Researcher: The target is an HTH araC/xylS-type domain-containing protein, and the binder is an antibody Fv. Here are the sequences.
Target: MKEKRVSALNAEIAEKRRLMRAAYGKACISPTELAAEVGYSPHARFGDMWAQRNGIPPVQLGPRKRVYEIDLVAKAIVQARGMC
Starting design: VH: QVQLVQSGAEVKKPGSSVKVSCKASGGTFSDYAFSWVRQAPGQGLEWMGWIEPYTGEKNYAQKFQGRVIITADESSNTAYMELNSLKSEDTAVYYCAKWPDPTDDDGEFENHNALSIWGQGTMVTVSS VL: DIVLTQTPLSLPVSLGDQASISCRSSQSYDPFNPNRPVHWYLQKPGQSPKLLIYKVSNRDSGVPDRFSGSGSGTDFTLKISRVEAEDLGVYFCSQLGRPARITFGAGTKLELK

Co-folded model of the target and the binder:
Amino acid sequence: MKEKRVSALNAEIAEKRRLMRAAYGKACISPTELAAEVGYSPHARFGDMWAQRNGIPPVQLGPRKRVYEIDLVAKAIVQARGMC
Amino acid sequence: QVQLVQSGAEVKKPGSSVKVSCKASGGTFSDYAFSWVRQAPGQGLEWMGWIEPYTGEKNYAQKFQGRVIITADESSNTAYMELNSLKSEDTAVYYCAKWPDPTDDDGEFENHNALSIWGQGTMVTVSS
Amino acid sequence: DIVLTQTPLSLPVSLGDQASISCRSSQSYDPFNPNRPVHWYLQKPGQSPKLLIYKVSNRDSGVPDRFSGSGSGTDFTLKISRVEAEDLGVYFCSQLGRPARITFGAGTKLELK
Repeated sequence: MKEKRVSALNAEIAEKRRLMRAAYGKACISPTELAAEVGYSPHARFGDMWAQRNGIPPVQLGPRKRVYEIDLVAKAIVQARGMC
Repeated sequence: QVQLVQSGAEVKKPGSSVKVSCKASGGTFSDYAFSWVRQAPGQGLEWMGWIEPYTGEKNYAQKFQGRVIITADESSNTAYMELNSLKSEDTAVYYCAKWPDPTDDDGEFENHNALSIWGQGTMVTVSS
Repeated sequence: DIVLTQTPLSLPVSLGDQASISCRSSQSYDPFNPNRPVHWYLQKPGQSPKLLIYKVSNRDSGVPDRFSGSGSGTDFTLKISRVEAEDLGVYFCSQLGRPARITFGAGTKLELK
């Protein structure tokens, strides 16, 4: 039962990763893209806040430029849905 | 409270460019995200692109990729939309609009993605 | 890109009628986000569009309670319980898609018979 539930969760994560990679066409998304993905206004501040709340570290590219790995975001989205 | 005031109507010839301005008053400009939407006479709304001035990040509709340039100037609290290589079918009213600010609610975030405030529109007529 | 299909495109009414406008989204292909917020705008003659309803069912400030929004999944509805003259104009649904791109429906013109 535990192994079956873990396998189903992993399959859902893998599917969400595929959907996001296909939609964005890249491995990382900006904070504004992250905000939009989870239903917020496309403000960098909302994306950064969501990532921090979900323990997703940024990849810092410059003083005001950071991105988030789709594979981590997708996993967090699927896991947050399951917490209800 | 927040107002978006756009530049005046313009008449342009085919092949030229137009740059429409959208000046924001009230609030904190770096907290805004702006979208540009146009409407040809008797037609629906057509999204063109957006900019987030704090990061400078932009996203353009594919139809306008390569012809549209969206910019923001924090020092003047003004967003701009420039459309190049104008054709008669670019005759339209051009609107700027903004999403809610991240911290514009009393103690709570406004975390929806509807365009909450619209400018008055700028008529651009392209005629030979 | 998302396609939002509004029906009807023209809705002739008498004042006092109930009106119903449908918006159907093509975005049903993500089982992890089966419900994406749809928003409604009203553009009265000669005016800019104005936000009417956000996140499916939330009325913007100053919007009368005769306006109601509902829906889930891919099917969304705007209802006006008793049409008044000030309600005439074009209604647009919209959705922020993936990537973060806005799509509008074609519009529904609410007009007198």
How does the starting design sit?

Modeller: Its heavy chain (H:) covers the target's Ser41-Pro42-His43 loop and neighbouring Thr32. H:Glu52 and H:Glu57 reach Thr32, H:Trp99 lies against Pro42, and H:Phe109 meets Phe46 and Met49. The light chain (L:) covers helical residues: L:Asp30 pairs with Lys16, L:Phe32 rests among Glu12, Glu15, Lys16, Val78 and Arg81, and L:Arg36 pairs with Glu37. Residues are counted straight along each chain. Everything here, structures and binding verdicts alike, comes from computation; nothing has been measured.

Researcher: The first step pairs H:Glu52 to Tyr with H:Tyr54 to Glu. H:Glu52 touches the target's Thr32 and His43, while H:Tyr54 lies along Arg64 and hydrogen-bonds to it through its backbone. What happens?

Modeller: The pair is computed to be strongly unfavorable, so the starting design remains the best design so far. The model finds no reliable placement for either new residue, so contacts cannot explain the drop or divide the blame.

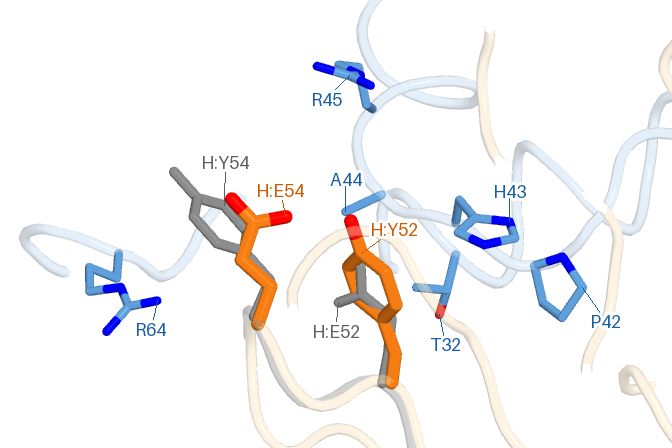
H:Glu52 to Tyr and H:Tyr54 to Glu, old side chains gray and new ones orange, near the target's Thr32, His43 and Arg64 in blue. The close-ups each come from a single predicted structure, whose polar contacts are dashed; a bond that most other predictions lack is treated as absent in the text.

Researcher: Next come L:Phe32 to Tyr and L:Pro99 to Ala. L:Phe32 sits against Glu12, Glu15, Lys16, Val78 and Arg81; L:Pro99 leans on Tyr24.

Modeller: Predicted affinity is higher, and both edits are carried forward. L:Tyr32 keeps Glu12, Lys16 and Val78, while L:Ala99 only grazes Tyr24 and Ala36. Tyrosine keeps the aromatic ring and adds a polar group, which may suit this charged surface, but the two edits' effects can't be separated.

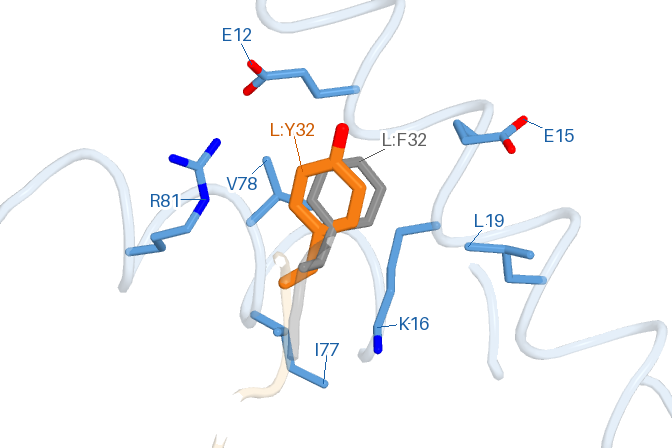
L:Phe32 to Tyr beside the target's Glu12, Lys16, Val78 and Arg81.

Researcher: Now a single edit, H:Ala33 to Arg. The alanine rests on the target's His43.

Modeller: This one is computed to be unfavorable, and the best design so far stands. That is despite new contacts: H:Arg33 hydrogen-bonds to Ser41 and to the backbone of Pro42, and lies against Pro42 and His43. Nearby, H:Glu52 trades its packing on Thr32 and His43 for a hydrogen bond to Thr32. The contact list doesn't explain the loss; a long, charged side chain may simply cost too much where a small one sat.

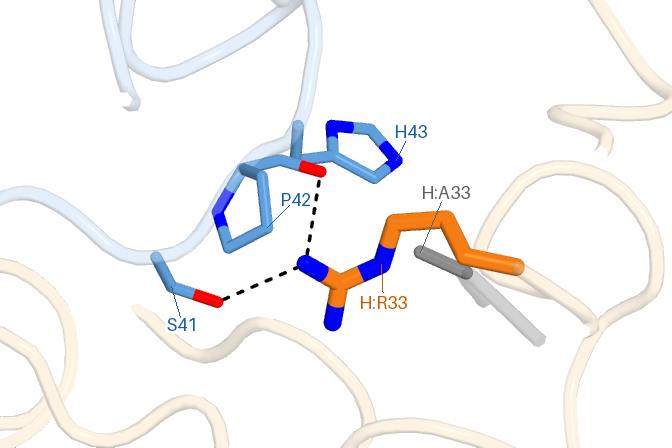
H:Ala33 to Arg beside the target's Ser41, Pro42 and His43.

Researcher: What about H:Pro100 to Val? The proline makes only slight contact with Ser41 and His43.

Modeller: Predicted affinity is essentially unchanged, and the proline stays. H:Val100 makes the same slight contact. Swapping one small nonpolar side chain for another probably matters little at the edge of the contact.

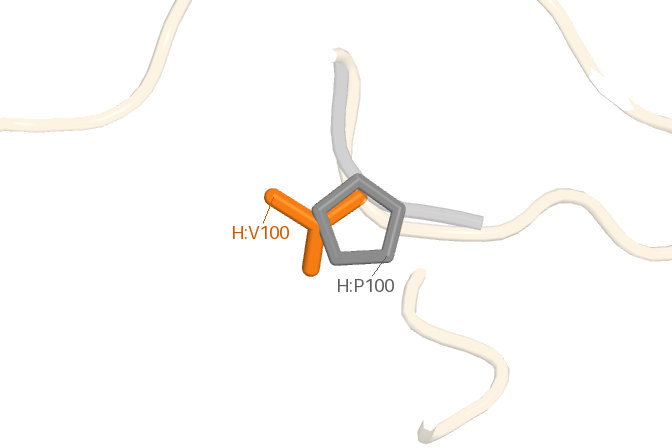
H:Pro100 to Val, with no target residue close enough to be drawn.

Researcher: The next step combines H:Phe109 to Glu with L:Arg36 to Glu. In the current model H:Phe109 lies against the target's Arg53, and L:Arg36 forms a salt bridge with Glu37.

Modeller: Together they are computed to be unfavorable, and neither is kept. Neither new glutamate holds a lasting contact with the target. At L:36, a negative charge replaces the positive partner of Glu37, a plausible source of trouble, though the share owed to H:109 is unknown.

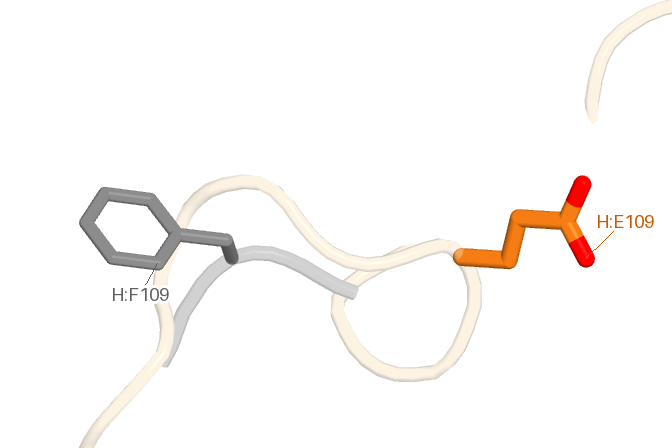
H:Phe109 to Glu, with the old binder laid onto the new pose and no target residue close enough to be drawn.

Researcher: Back to L:32, with Tyr to Glu alone. The tyrosine touches Glu12, Lys16 and Val78.

Modeller: No real change in predicted affinity, so tyrosine remains in the best design so far. L:Glu32 sits against Lys16 and Leu19, and its backbone hydrogen-bonds to Arg81. Its attraction to positive Lys16 may offset the lost ring.

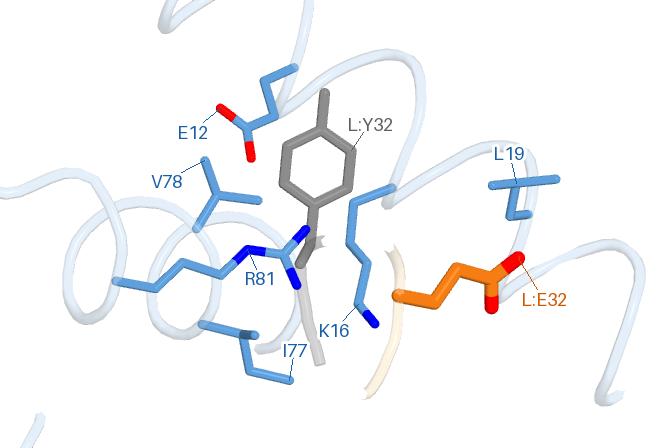
L:Tyr32 to Glu beside the target's Glu12, Lys16, Leu19 and Arg81.

Researcher: Then L:Arg98 to Tyr. The arginine pairs with Glu37 and rests on Ala23 and Tyr24, but lies close to Lys16, which has the same charge.

Modeller: The edit is computed to be favorable, and L:Tyr98 joins the best design so far. It lies against Met20, Ala23, Tyr24 and Glu37. A neutral aromatic ring probably suits this mostly nonpolar patch and avoids the repulsion from Lys16, which seems to outweigh the lost salt bridge.

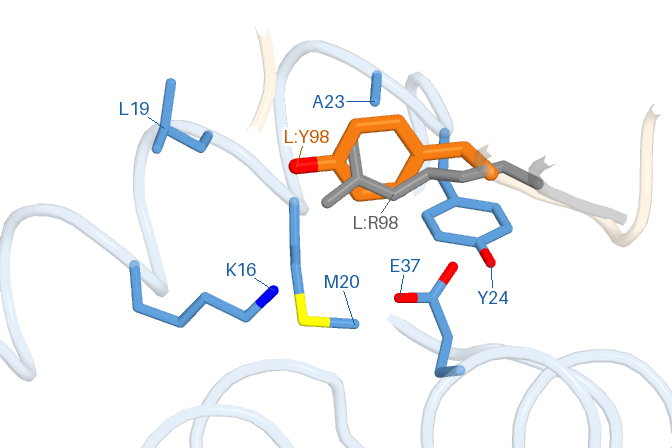
L:Arg98 to Tyr beside the target's Lys16, Met20, Ala23, Tyr24 and Glu37.

Researcher: Two heavy-chain edits follow: H:Trp99 to Gln and H:Glu108 to Phe. The tryptophan covers Pro42, and the glutamate forms a salt bridge with Arg53.

Modeller: With both in place, predicted affinity is lower, and both are dropped. H:Gln99 still meets Pro42, H:Phe108 has no lasting contact, and H:Pro102 loses its contacts with His43 and Arg45. Polar glutamine is likely a poorer partner for proline than a broad aromatic ring, but the pair leaves the cause open.

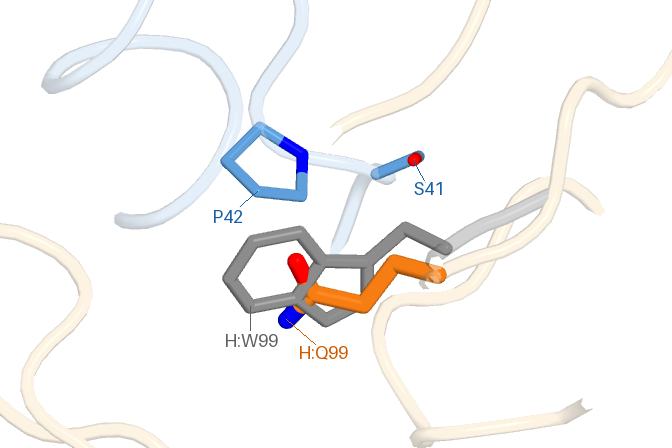
H:Trp99 to Gln beside the target's Ser41 and Pro42.

Researcher: H:Glu52 to Tyr returns, now with H:Asn113 to Thr. H:Glu52 hydrogen-bonds to Thr32 and to the backbone of Ala44, and touches His43 and Ala44. H:Asn113 rests on Tyr40.

Modeller: This combination is computed to be far less favorable, and the best design so far is unchanged. H:Tyr52 keeps His43 and Ala44 but loses both hydrogen bonds; H:Thr113 shifts to Gly39. Losing the acid that bonds to Thr32 is a likely contributor, though H:Thr113 may share the blame.

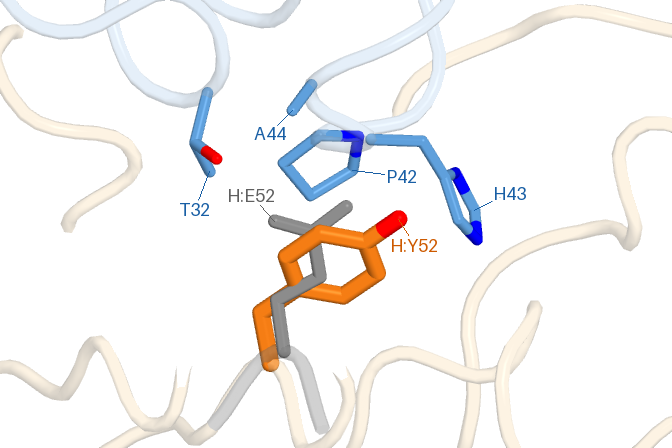
H:Glu52 to Tyr beside the target's Thr32, His43 and Ala44.

Researcher: H:Asn113 is edited again, to Leu, together with L:Pro34 to Lys. The asparagine still rests on Tyr40, and the proline on Arg81.

Modeller: Predicted affinity is much lower, so neither edit is carried forward. H:Leu113 touches Gly39 and Tyr40, while L:Lys34 has no lasting contact. Placing a positive lysine near positive Arg81 may hurt, but the step cannot separate that from the change at H:113.

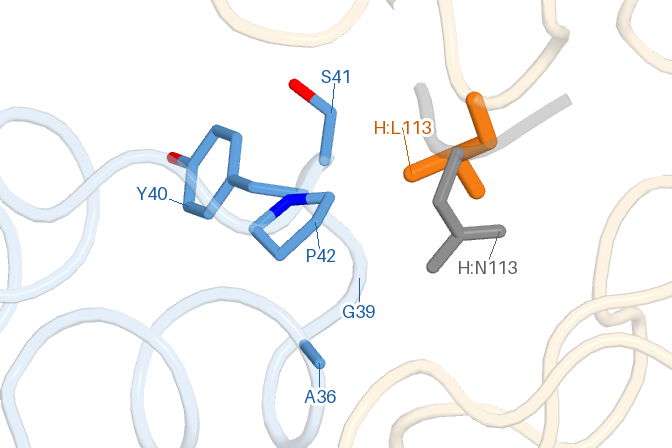
H:Asn113 to Leu beside the target's Gly39, Tyr40 and Ser41.

Researcher: Next, H:Asn111 to Tyr and L:Asp30 to Ser. H:Asn111 touches Tyr40 and Phe46 and hydrogen-bonds to the backbone of Ser41. L:Asp30 pairs with Lys16, though Glu37 is close by.

Modeller: The two edits are computed to be unfavorable together, and both old residues stay. H:Tyr111 keeps Tyr40 and Phe46 but not the bond to Ser41; L:Ser30 only brushes Leu19. An uncharged serine cannot replace the salt bridge to Lys16, which may account for part of the loss.

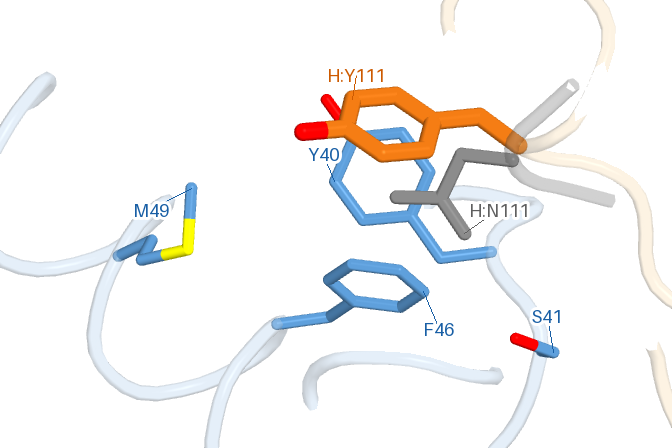
H:Asn111 to Tyr beside the target's Tyr40, Ser41, Phe46 and Met49.

Researcher: Now H:Glu57 to Ile with L:Gly97 to Thr. H:Glu57 hydrogen-bonds to Ser30 and Thr32 but sits near the like-charged Glu33. L:Gly97 is only just within reach of Glu37.

Modeller: A large drop in predicted affinity; the best design so far keeps both original residues. H:Ile57 lies against Ser30, Thr32 and Glu33, and L:Thr97 makes no lasting contact. Isoleucine's side chain cannot hydrogen-bond to those polar neighbours, a likely cost, although several light-chain contacts also disappear and the edits came together.

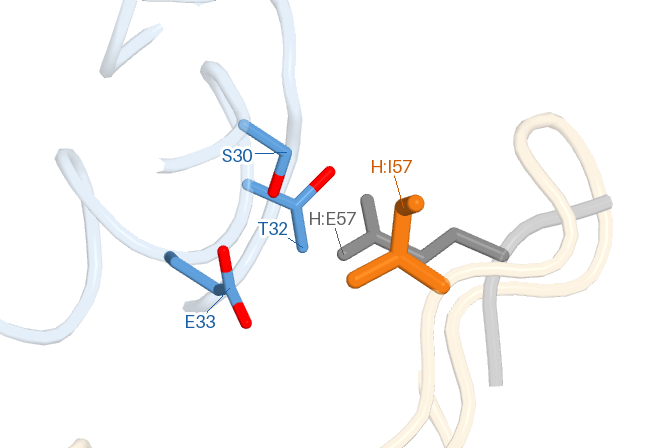
H:Glu57 to Ile beside the target's Ser30, Thr32 and Glu33.

Researcher: H:Glu108 comes up again, this time alone and to Pro. It still forms its salt bridge with Arg53.

Modeller: Predicted affinity barely moves, and the glutamate is retained. H:Pro108 has no lasting contact with the target. That salt bridge seems to contribute little overall, so its loss alone is an unlikely explanation for the earlier drop with H:Trp99 to Gln.

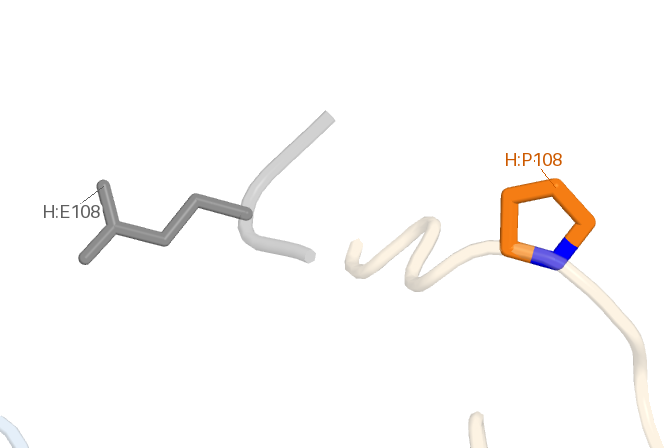
H:Glu108 to Pro, with the old binder laid onto the new pose and no target residue close enough to be drawn.

Researcher: The next step joins H:Ala33 to Thr with H:Glu52 to Asp. The alanine only skims Pro42 and His43. The glutamate hydrogen-bonds to Thr32 and the backbone of Ala44, and touches His43 and Ala44.

Modeller: As a pair they are computed to be favorable, and both enter the best design so far. H:Thr33 hydrogen-bonds to the backbone of Pro42. H:Asp52 bonds to Thr32, His43 and the backbone of Ala44. Small polar and short acidic side chains appear to suit this polar corner, though neither edit can claim the gain alone.

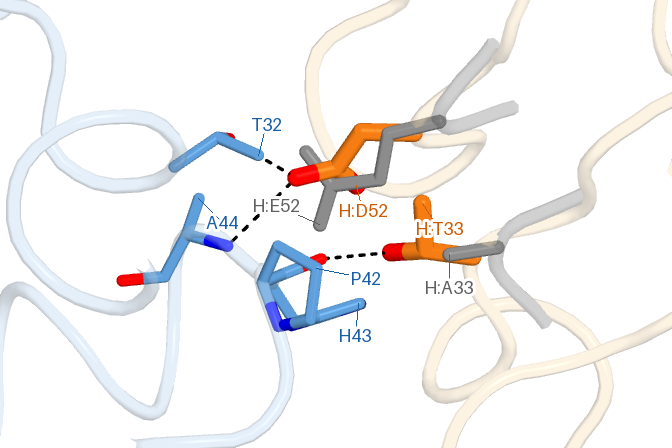
H:Ala33 to Thr and H:Glu52 to Asp beside the target's Thr32, Pro42, His43 and Ala44.

Researcher: And L:Tyr98 to His? The tyrosine rests on Ala23, Tyr24 and Glu37.

Modeller: The two are predicted to bind about equally well, so the tyrosine stays. L:His98 keeps Ala23 and Tyr24 and hydrogen-bonds to Glu37. Histidine is also aromatic, which may be why little changes.

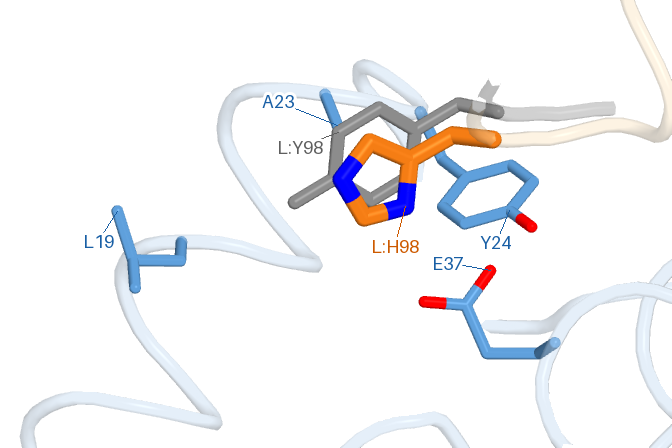
L:Tyr98 to His beside the target's Leu19, Ala23, Tyr24 and Glu37.

Researcher: Next, H:Thr33 to Asp and L:Tyr32 to Val. H:Thr33 hydrogen-bonds to the backbone of Pro42. L:Tyr32 touches Glu12, Glu15 and Lys16, and its backbone bonds to Arg81.

Modeller: Predicted affinity is lower, and neither edit is kept. H:Asp33 gains a hydrogen bond to His43, but H:Asp52 loses its own contacts with that residue. L:Val32 merely skirts Arg81. Valine is probably too small to replace tyrosine's contacts around Lys16, though H:Asp33 may also contribute.

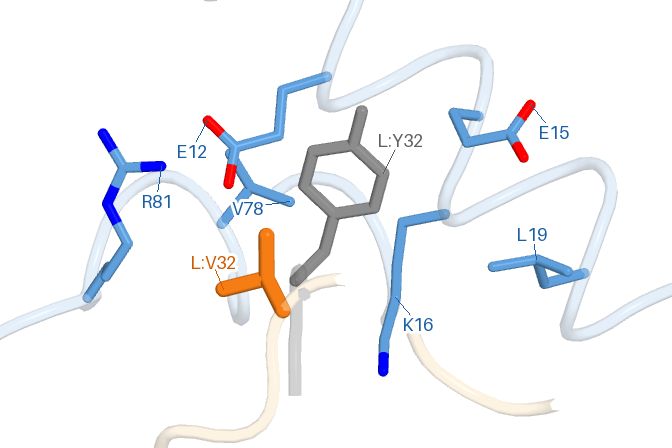
L:Tyr32 to Val beside the target's Glu12, Glu15, Lys16 and Arg81.

Researcher: Which design comes out on top, and what does it teach about this target?

Modeller: The best overall is the one carrying H:Ala33 to Thr, H:Glu52 to Asp, L:Phe32 to Tyr, L:Arg98 to Tyr and L:Pro99 to Ala. Its predicted affinity is far higher than the starting design's.
Final design: VH: QVQLVQSGAEVKKPGSSVKVSCKASGGTFSDYTFSWVRQAPGQGLEWMGWIDPYTGEKNYAQKFQGRVIITADESSNTAYMELNSLKSEDTAVYYCAKWPDPTDDDGEFENHNALSIWGQGTMVTVSS VL: DIVLTQTPLSLPVSLGDQASISCRSSQSYDPYNPNRPVHWYLQKPGQSPKLLIYKVSNRDSGVPDRFSGSGSGTDFTLKISRVEAEDLGVYFCSQLGYAARITFGAGTKLELK

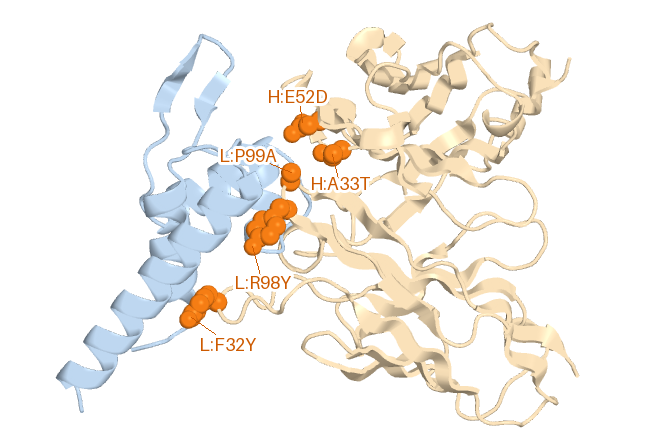
The whole final complex, target pale blue and binder pale orange, with the side chains that differ from the start as orange spheres.

Modeller: Around the target's Thr32 and His43, the predictions favor a short acid at H:52 and a small polar residue at H:33, though those two gained together. Tyrosine at H:52 falls in two different pairings, and arginine at H:33 loses by itself. H:Glu57, which bonds to Ser30 and Thr32, looks worth keeping, as does H:Trp99 over Pro42; both were tested only in pairs.

On the light-chain side, the clearest lesson is at L:98: a neutral aromatic ring against Ala23 and Tyr24 is favored over arginine, with histidine about as good as tyrosine. L:32 seems to need a side chain that reaches Lys16; tyrosine and glutamate score alike, while valine appears in a losing pair. The opposite charges of L:Asp30 with Lys16 and L:Arg36 with Glu37 are best preserved, on evidence that is again only from pairs.

H:100 and H:108 look tolerant of the single changes tried. The predictions advise against a positive charge at L:34 near Arg81, and against replacing H:Asn111 or H:Asn113, with the caution that each of these was changed alongside something else.